The site on this Bacillota PTS sugar transporter subunit IIA mixes methionine, leucine and isoleucine side chains with histidines and acidic groups. A binder has to cover the greasy surface while compensating any polar groups it strips of water.

Target sequence: MFNIKRKNKNEETIYSPAIGKVIPISEVNDAMFADKLLGDGVGIILEDDLLCSPCDGIISMIAVTKHAIGITSTIGAEIIIHVGLDTVNLNGKGFEVLVKENQKVKVGDPILKVDRVFMESKNIDLTTPMIVTNCLSFNVSIVQDKKKITYKDELLTILK

Starting nanobody (VHH): QVQLQESGGGLEQAGDSLRLSCAASGLTSSLYPIGWFRQAPGKEREFVAYIFLGTGSTYYTNSVKGRFTISRDNAKNTVYLQMNSLKPEDTAVYYCARFSGVGYYGNEIAVDYWGQGTQVTVSS

Computed backbone of the complex, before any changes:
């Protein structure tokens, strides 16, 4: 069976940035994420240290404390990957940023490494929200047909 | 470079209103929230309010909730703090701030750019 994945100017697939388990955003233990105050998406419980770009686009934000990266997709969706909860307070410890602001990226490109051993030693909750922040401009559909995910799994479909 | 310029400070009487403006230039992304801190004489700088531009979500410290409103005029790249029902304890230097991340609003560690501050004085 031949599958053709067409680039639609109004539709884009957002892939998993990580190896791990997907949970509904409402189950993230942080009300700002769980109540969608910052946007709509999913939570990811990390099982590997490497995060990769979930879409083709441009790196549009790197937190000064290195715990979050923003990507603007090719159709203009603004996506934040926020590694862990309350991880701003680590002030960059345990994070290695692999990209620069304004860098062009493709699905699967490495973007961030997280030292999960260090994080576990500090009892850090590594639940990692991935959200579309301009969800008033897009219909966000969550693809949750599996709990275990890897970089090539689809997590969201966005429609302009 | 990101630059933040506050204006609108002044002397007011208790119960009056004042609107602060923060003109922002050099912003490369709407993913960076904009907010306000204040520092009263002899006190630590404290969070006041913050707006996340992507969803329009706003957050306030408890002492200003219901009295202050943060907003943005996208056409002018300006963030406003409308301060109603002013009290003498609102007297402080008010600083505009750009946050370099989301998900946390009460801690200066995430602030990567500060304005120079504007004085607000509220007499009883």
């Amino acid at each position: 069976m031949f599958n053709i994945k067409r680039k639609n100017k109004n539709e884009e697939t957002i892939y998993s940035p990580a190896i791990g388990k997907v949970i509904p955003i409402s189950e993230v233990n942080d009300a700002m994420f769980a109540d969608k105050l910052l946007g709509d998406g999913v939570g990811i419980i990390l099982e590997d240290d490497l995060l990769c770009s979930p879409c083709d686009g441009i790196i549009s934000m790197i937190a000064v404390t290195k715990h979050a990266i923003g990507i603007t997709s090719t159709i203009g969706a603004e996506i934040i990957i926020h590694v862990g909860l309350d991880t701003v307070n680590l002030n960059g410890k345990g994070f290695e940023v692999l990209v620069k602001e304004n860098q062009k990226v493709k699905v699967g490109d490495p973007i961030l490494k997280v030292d999960r051993v260090f994080m576990e030693s500090k009892n850090i909750d590594l639940t990692t929200p991935m959200i579309v922040t301009n969800c008033l401009s897009f219909n966000v559909s969550i693809v949750q047909d599996k709990k275990k995910i890897t970089y090539k799994d689809e997590l969201l479909t966005i429609l302009k | 470079q990101v630059q933040l310029q506050e204006s609108g400070g002044g002397l007011e009487q208790a119960g009056d209103s004042l609107r602060l403006s923060c003109a922002a230039s050099g912003l490369t992304s709407s993913l960076y929230p904009i907010g306000w801190f204040r520092q009263a004489p002899g006190k630590e700088r404290e969070f006041v309010a913050y707006i996340f531009l992507g969803t329009g979500s706003t957050y306030y410290t408890n002492s200003v909730k219901g009295r202050f409103t943060i907003s943005r005029d996208n056409a002018k790249n300006t963030v406003y703090l409308q301060m109603n029902s002013l009290k003498p304890e609102d007297t402080a230097v008010y600083y505009c701030a750009r946050f370099s991340g989301v998900g946390y609003y009460g801690n200066e560690i995430a602030v990567d750019y500060w304005g120079q501050g504007t004085q607000v004085t509220v007499s009883s």

Numbering runs sequentially along each chain, without an antibody scheme. All structures were predicted, and each effect came from comparing computed interfaces rather than from measurement. Each round edited the template, the best nanobody so far.

## Round 1: S29T, L31N, F52R

In CDR1, S29 grazed the target, while L31 lay against target M61, G70, E78, I80 and T133. In CDR2, F52 touched target L38 and T133. The edits brought a large predicted loss, and no reliable pose emerged. Putting polar groups on two largely nonpolar patches was the likely cause.

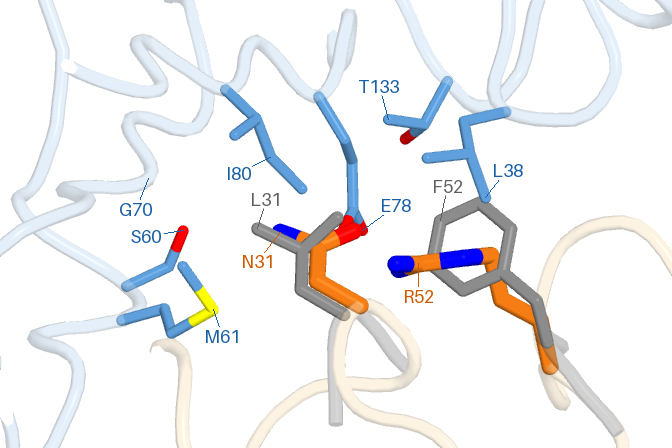
L31N and F52R laid onto the earlier pose near target L38, M61 and I80, with old side chains gray, new ones orange and target residues blue. Here and below, any dashes link polar atoms that lie close in one sampled model; the text counts only contacts that most of the models share.

## Round 2: T28K, L31R

T28 hydrogen-bonded to target E101, and L31 occupied the patch around target M61 and I80. This variant ranked far worse and could not be placed with confidence. Despite the nearby glutamates, burying a charge at binder position 31 was probably costly.

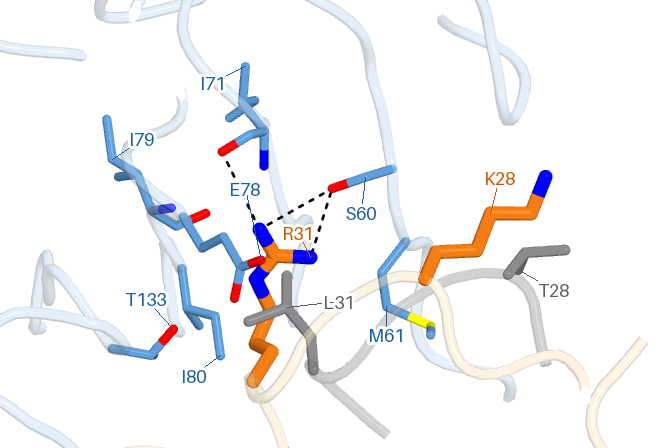
L31R and T28K, with target M61, E78 and I80.

## Round 3: Y32S, Y59D, V102D

Y32 touched target M61 and bonded to E101, while Y59 lay on target M32 and L37. In CDR3, V102 met target L38 and I80, its backbone bonding to H82. Together the edits were predicted to be neutral and were not kept. Both tyrosines' contacts largely vanished, but D102 hydrogen-bonded to target H82, perhaps compensating.

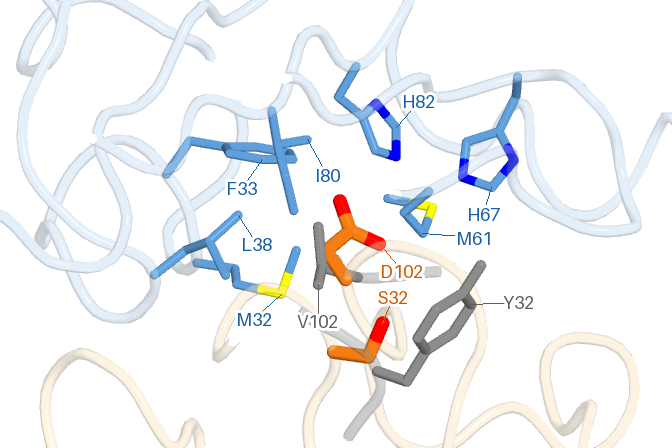
V102D and Y32S, with target M32, M61 and H82.

## Round 4: L31F, S57Y, I109L

L31 sat on the target's M61 patch, S57 bonded to the backbone of target L37, and I109 touched target T65, V88 and N91. The result was a better predicted binder and became the template. F31 gave up target T133 but reached I71 and I79, Y57 covered target M32 and L37, and L109 shifted to target N89. The rings plausibly buried more nonpolar surface, though no edit was isolated.

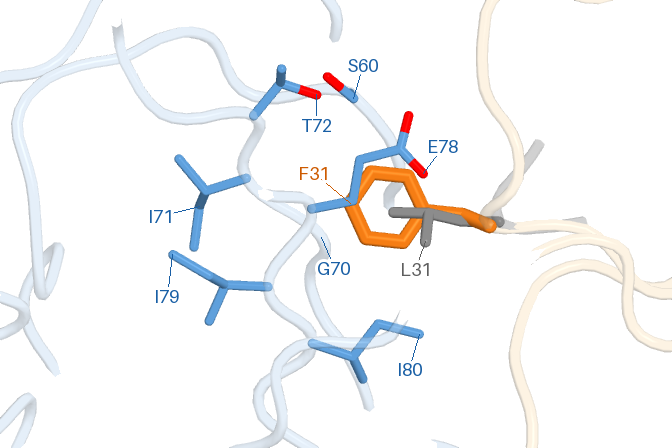
L31F among target G70, I71, I79 and I80.

## Round 5: F31L, L109A

F31 spanned the patch from target M61 to I79, and L109 touched target N89. Shrinking both was predicted to be deleterious. L31 resumed its original contacts and A109 only skimmed the surface, so either could have cost useful packing.

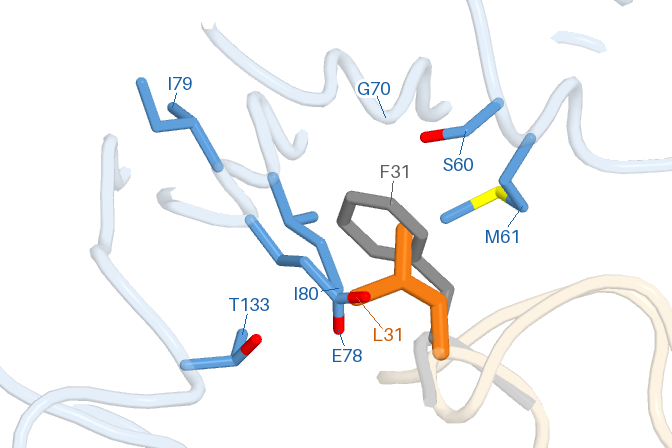
F31L beside target M61, I79, I80 and T133.

## Round 6: F52A, S100N, V102F

F52 rested on target L38 and T133, S100 touched target A63 and bonded to the V64 backbone, and V102 met target F33, L38, I80 and H82. The variant ranked about the same, so the template stayed. N100 kept the backbone bond, A52 nearly lost contact, and F102 extended to target I131 and T133. One ring may have stood in for the other.

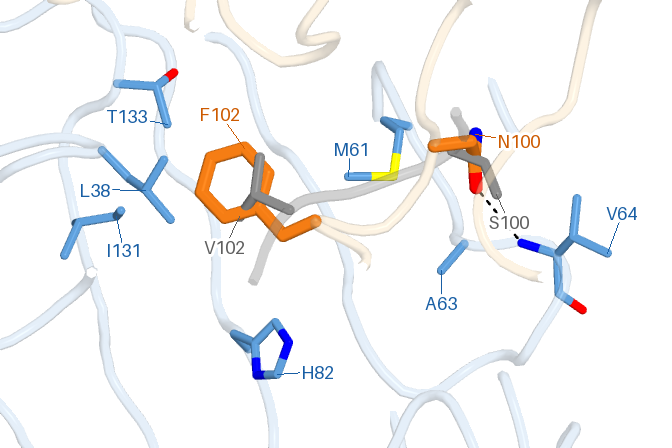
V102F and S100N, with target L38, V64, I131 and T133.

## Round 7: Y57I, L109Y

Y57 covered target M32 and L37, and L109 met target N89. A large predicted loss followed. With no trustworthy pose, there were no contacts to explain it.

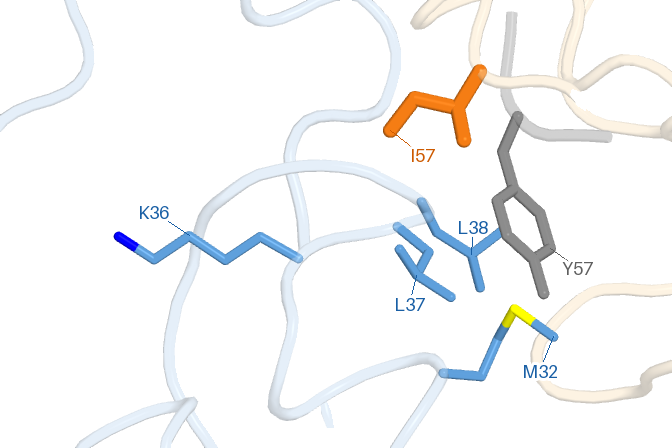
Y57I beside target M32, L37 and L38.

## Round 8: T55I, G101S

T55 touched target L37 and L38 and bonded to the L37 backbone, while G101 brushed target M61. The pair ranked worse. I55 met target L38 and L136, and S101 bonded to target H67. Losing the threonine's hydrogen bond, or the glycine's flexibility, may have outweighed the new contacts.

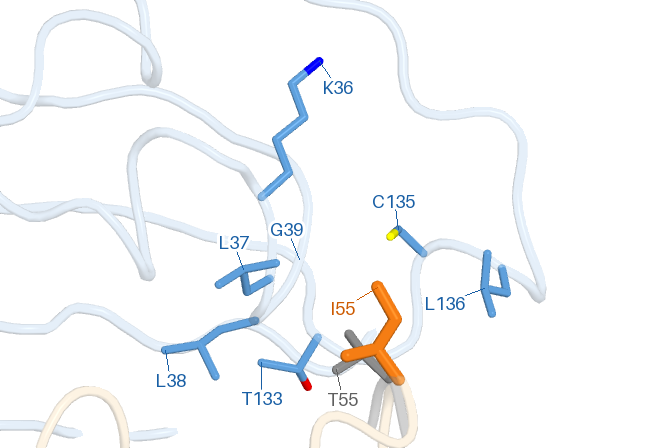
T55I near target L37, L38 and L136.

## Round 9: Y57F, A110D

Y57 lay on target M32 and L37, whereas A110 scarcely reached target V64 and V88. These edits were predicted to be beneficial and were carried forward. F57 added target L38, D110 settled against target V88, and binder Y104 gained a hydrogen bond to target D30. Dropping the hydroxyl may have suited this greasy patch, although the aspartate could equally have helped by repositioning CDR3.

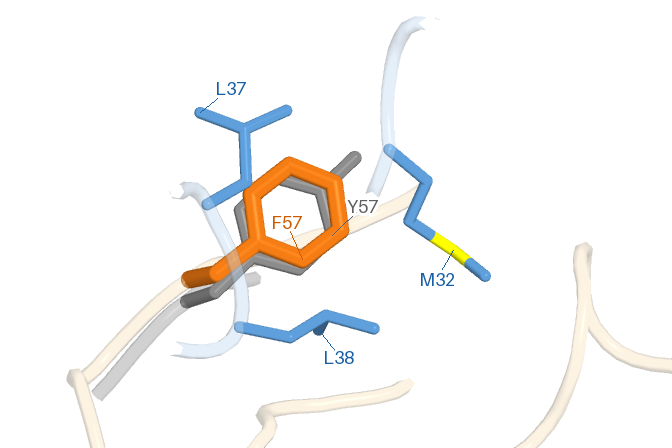
Y57F with target M32, L37 and L38.

## Round 10: V102F, G103P

V102 nestled against target L38, I80 and H82, and G103 had no lasting contact. This was a far poorer predicted binder. F102 added target F33 and I131, but binder Y104 lost target V88 and its bond to the D86 backbone. Proline, which also found no partner, restricts the backbone and may have distorted the loop.

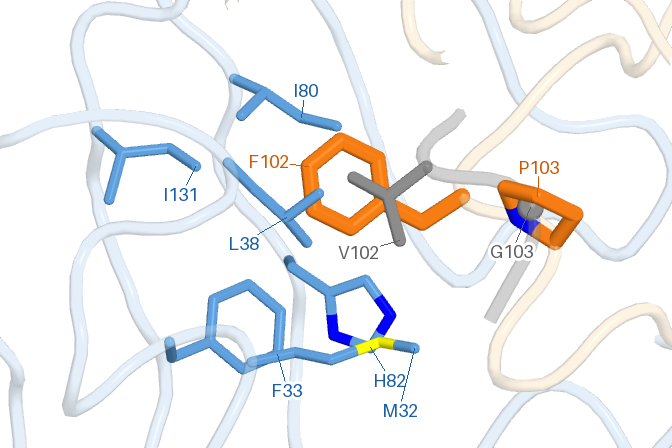
V102F and G103P, with target F33, I80 and H82.

## Round 11: S100N, Y104G

S100 touched target A63 and V64, bonding to the latter's backbone. Y104 lay across target D30, F33, D86 and V88. Replacing them gave a predicted loss. N100 kept the packing without the bond, and G104 merely grazed target M32, so removing the ring probably left useful surface uncovered.

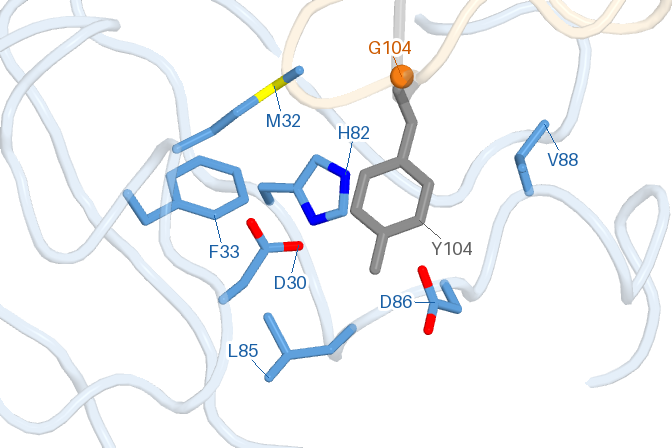
Y104G near target D30, F33, D86 and V88.

## Round 12: S100N, V102F

S100 held the backbone of target V64, and V102 met target L38, I80 and H82. The variant ranked worse, although those contacts survived and F102 added target F33, I131 and T133. The same edits had been neutral alongside F52A on an earlier template, suggesting that rings at binder positions 52 and 102 might compete for room.

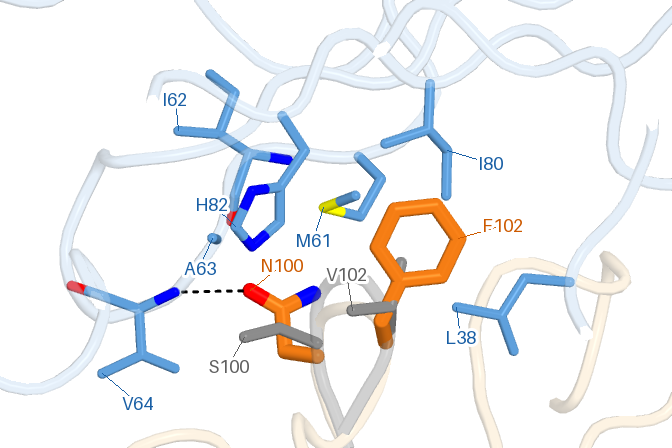
V102F and S100N, with target L38, V64, I80 and H82.

## Round 13: S100N, V102F, Y104G

S100 gripped target V64, V102 sat by target I80, and Y104 bridged target D30 and D86. Changing all three was predicted to be strongly deleterious. N100 and F102 broadened their contacts, but G104 hardly touched and binder Y105 lost its packing against target D30. The loss exceeded those of rounds 11 and 12, implying that V102F and Y104G each carried a cost here.

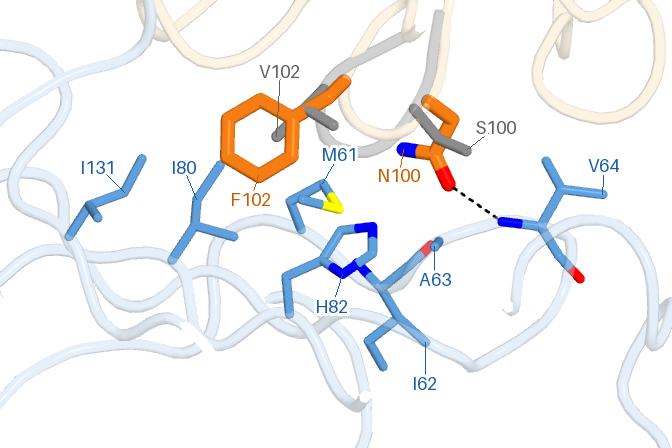
V102F and S100N, with target M61, V64, I80 and I131.

## Round 14: F57Y, S100N, G103P

F57 covered target M32, L37 and L38, S100 bonded to target V64, and G103 had no steady partner. The combination ranked far worse. Y57 retained only target L37, N100 lost the bond, and binder Y104 left target F33 and D86. A proline-strained CDR3 was again plausible.

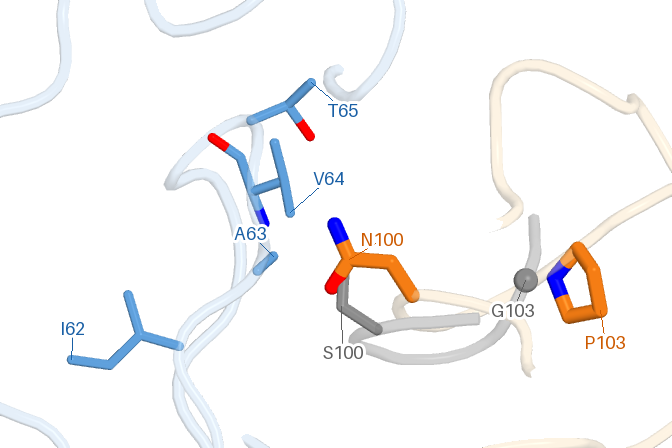
S100N and G103P, with target A63, V64 and T65.

## Round 15: F57Y, G103P

F57 lay on the target's L37 patch, while G103 stayed clear of the surface. The predicted loss was large even with binder S100 intact. Y57 missed target L38, and binder Y104 and Y105 lost target V88 and D30, respectively. Every variant carrying P103 had disturbed its neighbours, implicating the proline, though it was never tested alone.

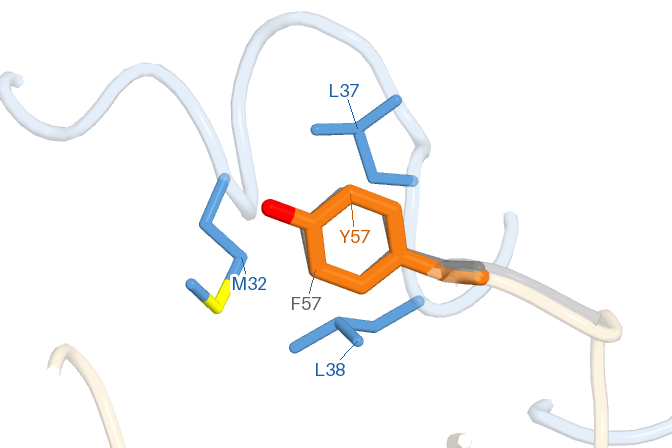
F57Y beside target M32, L37 and L38.

## Round 16: F52L, F57M

Both rings touched target L38, with F52 also on target T133 and F57 on target M32 and L37. Their replacement made a far poorer predicted binder. L52 lost target T133 and M57 lost target L38. Hydrophobicity alone seemed insufficient without the reach and flat faces of the rings.

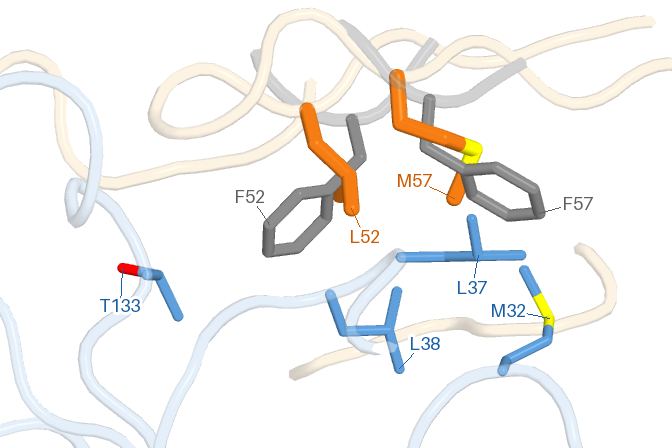
F57M and F52L, with target M32, L37, L38 and T133.

## Round 17: S29Y, Y104E

S29 only brushed target E78. Y104 bonded to target D30 and the D86 backbone while touching F33 and V88. The edits yielded a predicted gain and entered the template. Y29 lay on target S60 and bonded to N102, while E104 hydrogen-bonded to target H67 and H82. A carboxylate suits histidine donors, so glutamate probably replaced the tyrosine's contacts as glycine could not, though Y29 may share the credit.

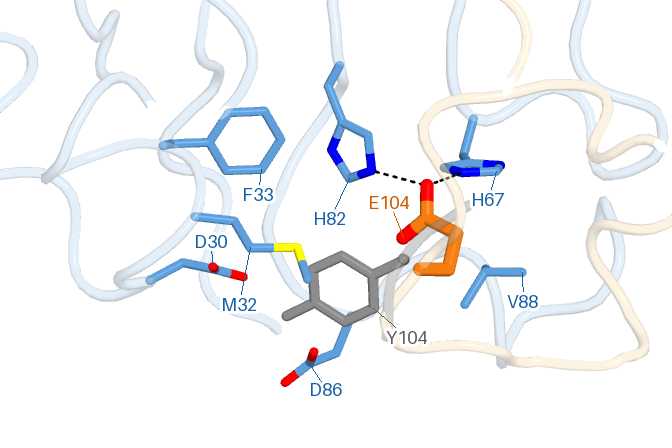
Y104E among target D30, H67, H82 and V88.

## Round 18: Y29L, F52L

Y29 engaged target S60 and N102, and F52 rested on target L38 and T133. The two leucines ranked far worse. L29 made no steady contact, L52 traded target T133 for L37, and binder E104 lost both histidine bonds. That distant change suggested a shift in how the nanobody sat.

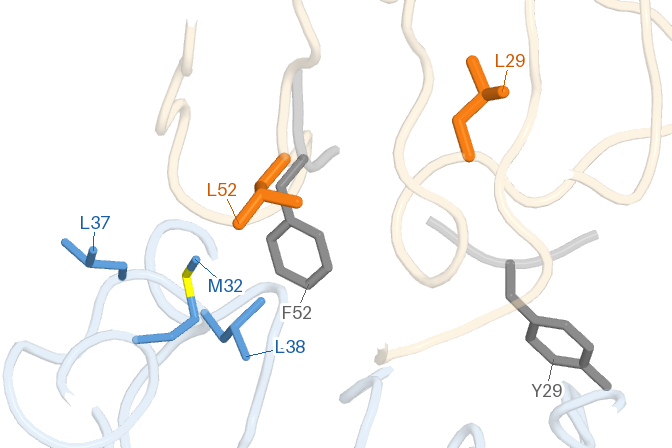
Y29L and F52L near target M32, L37 and L38, with the old binder laid onto the new pose.

## What the predictions favored

The best design came from round 17. It carried S29Y, L31F, S57F, Y104E, I109L and A110D, ranked far better than the start, and had a confidently predicted interface.

Final sequence: QVQLQESGGGLEQAGDSLRLSCAASGLTYSFYPIGWFRQAPGKEREFVAYIFLGTGFTYYTNSVKGRFTISRDNAKNTVYLQMNSLKPEDTAVYYCARFSGVGEYGNELDVDYWGQGTQVTVSS

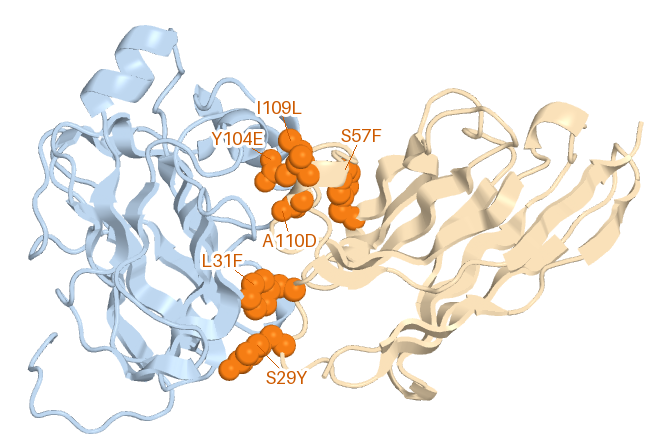
The final complex, with the target pale blue, the binder pale orange and side chains that differ from the start as orange spheres.

The predictions favored aromatic cover on two nonpolar patches: binder F31 over target M61 and I80, and binder F52 and F57 across target M32, L37, L38 and T133. Between them, a compact valine suited binder position 102 while F52 was present.

Around this core they favored matched hydrogen bonds, with binder E104 at target H67 and H82, Y29 at target N102, and the small hydroxyl residues T55 and S100 at the target backbone. They disfavored variants with polar or charged residues at binder position 31, leucine at 52, aliphatic side chains at 57, proline at 103 or glycine at 104. Because edits always came in groups, each of these preferences remained an inference.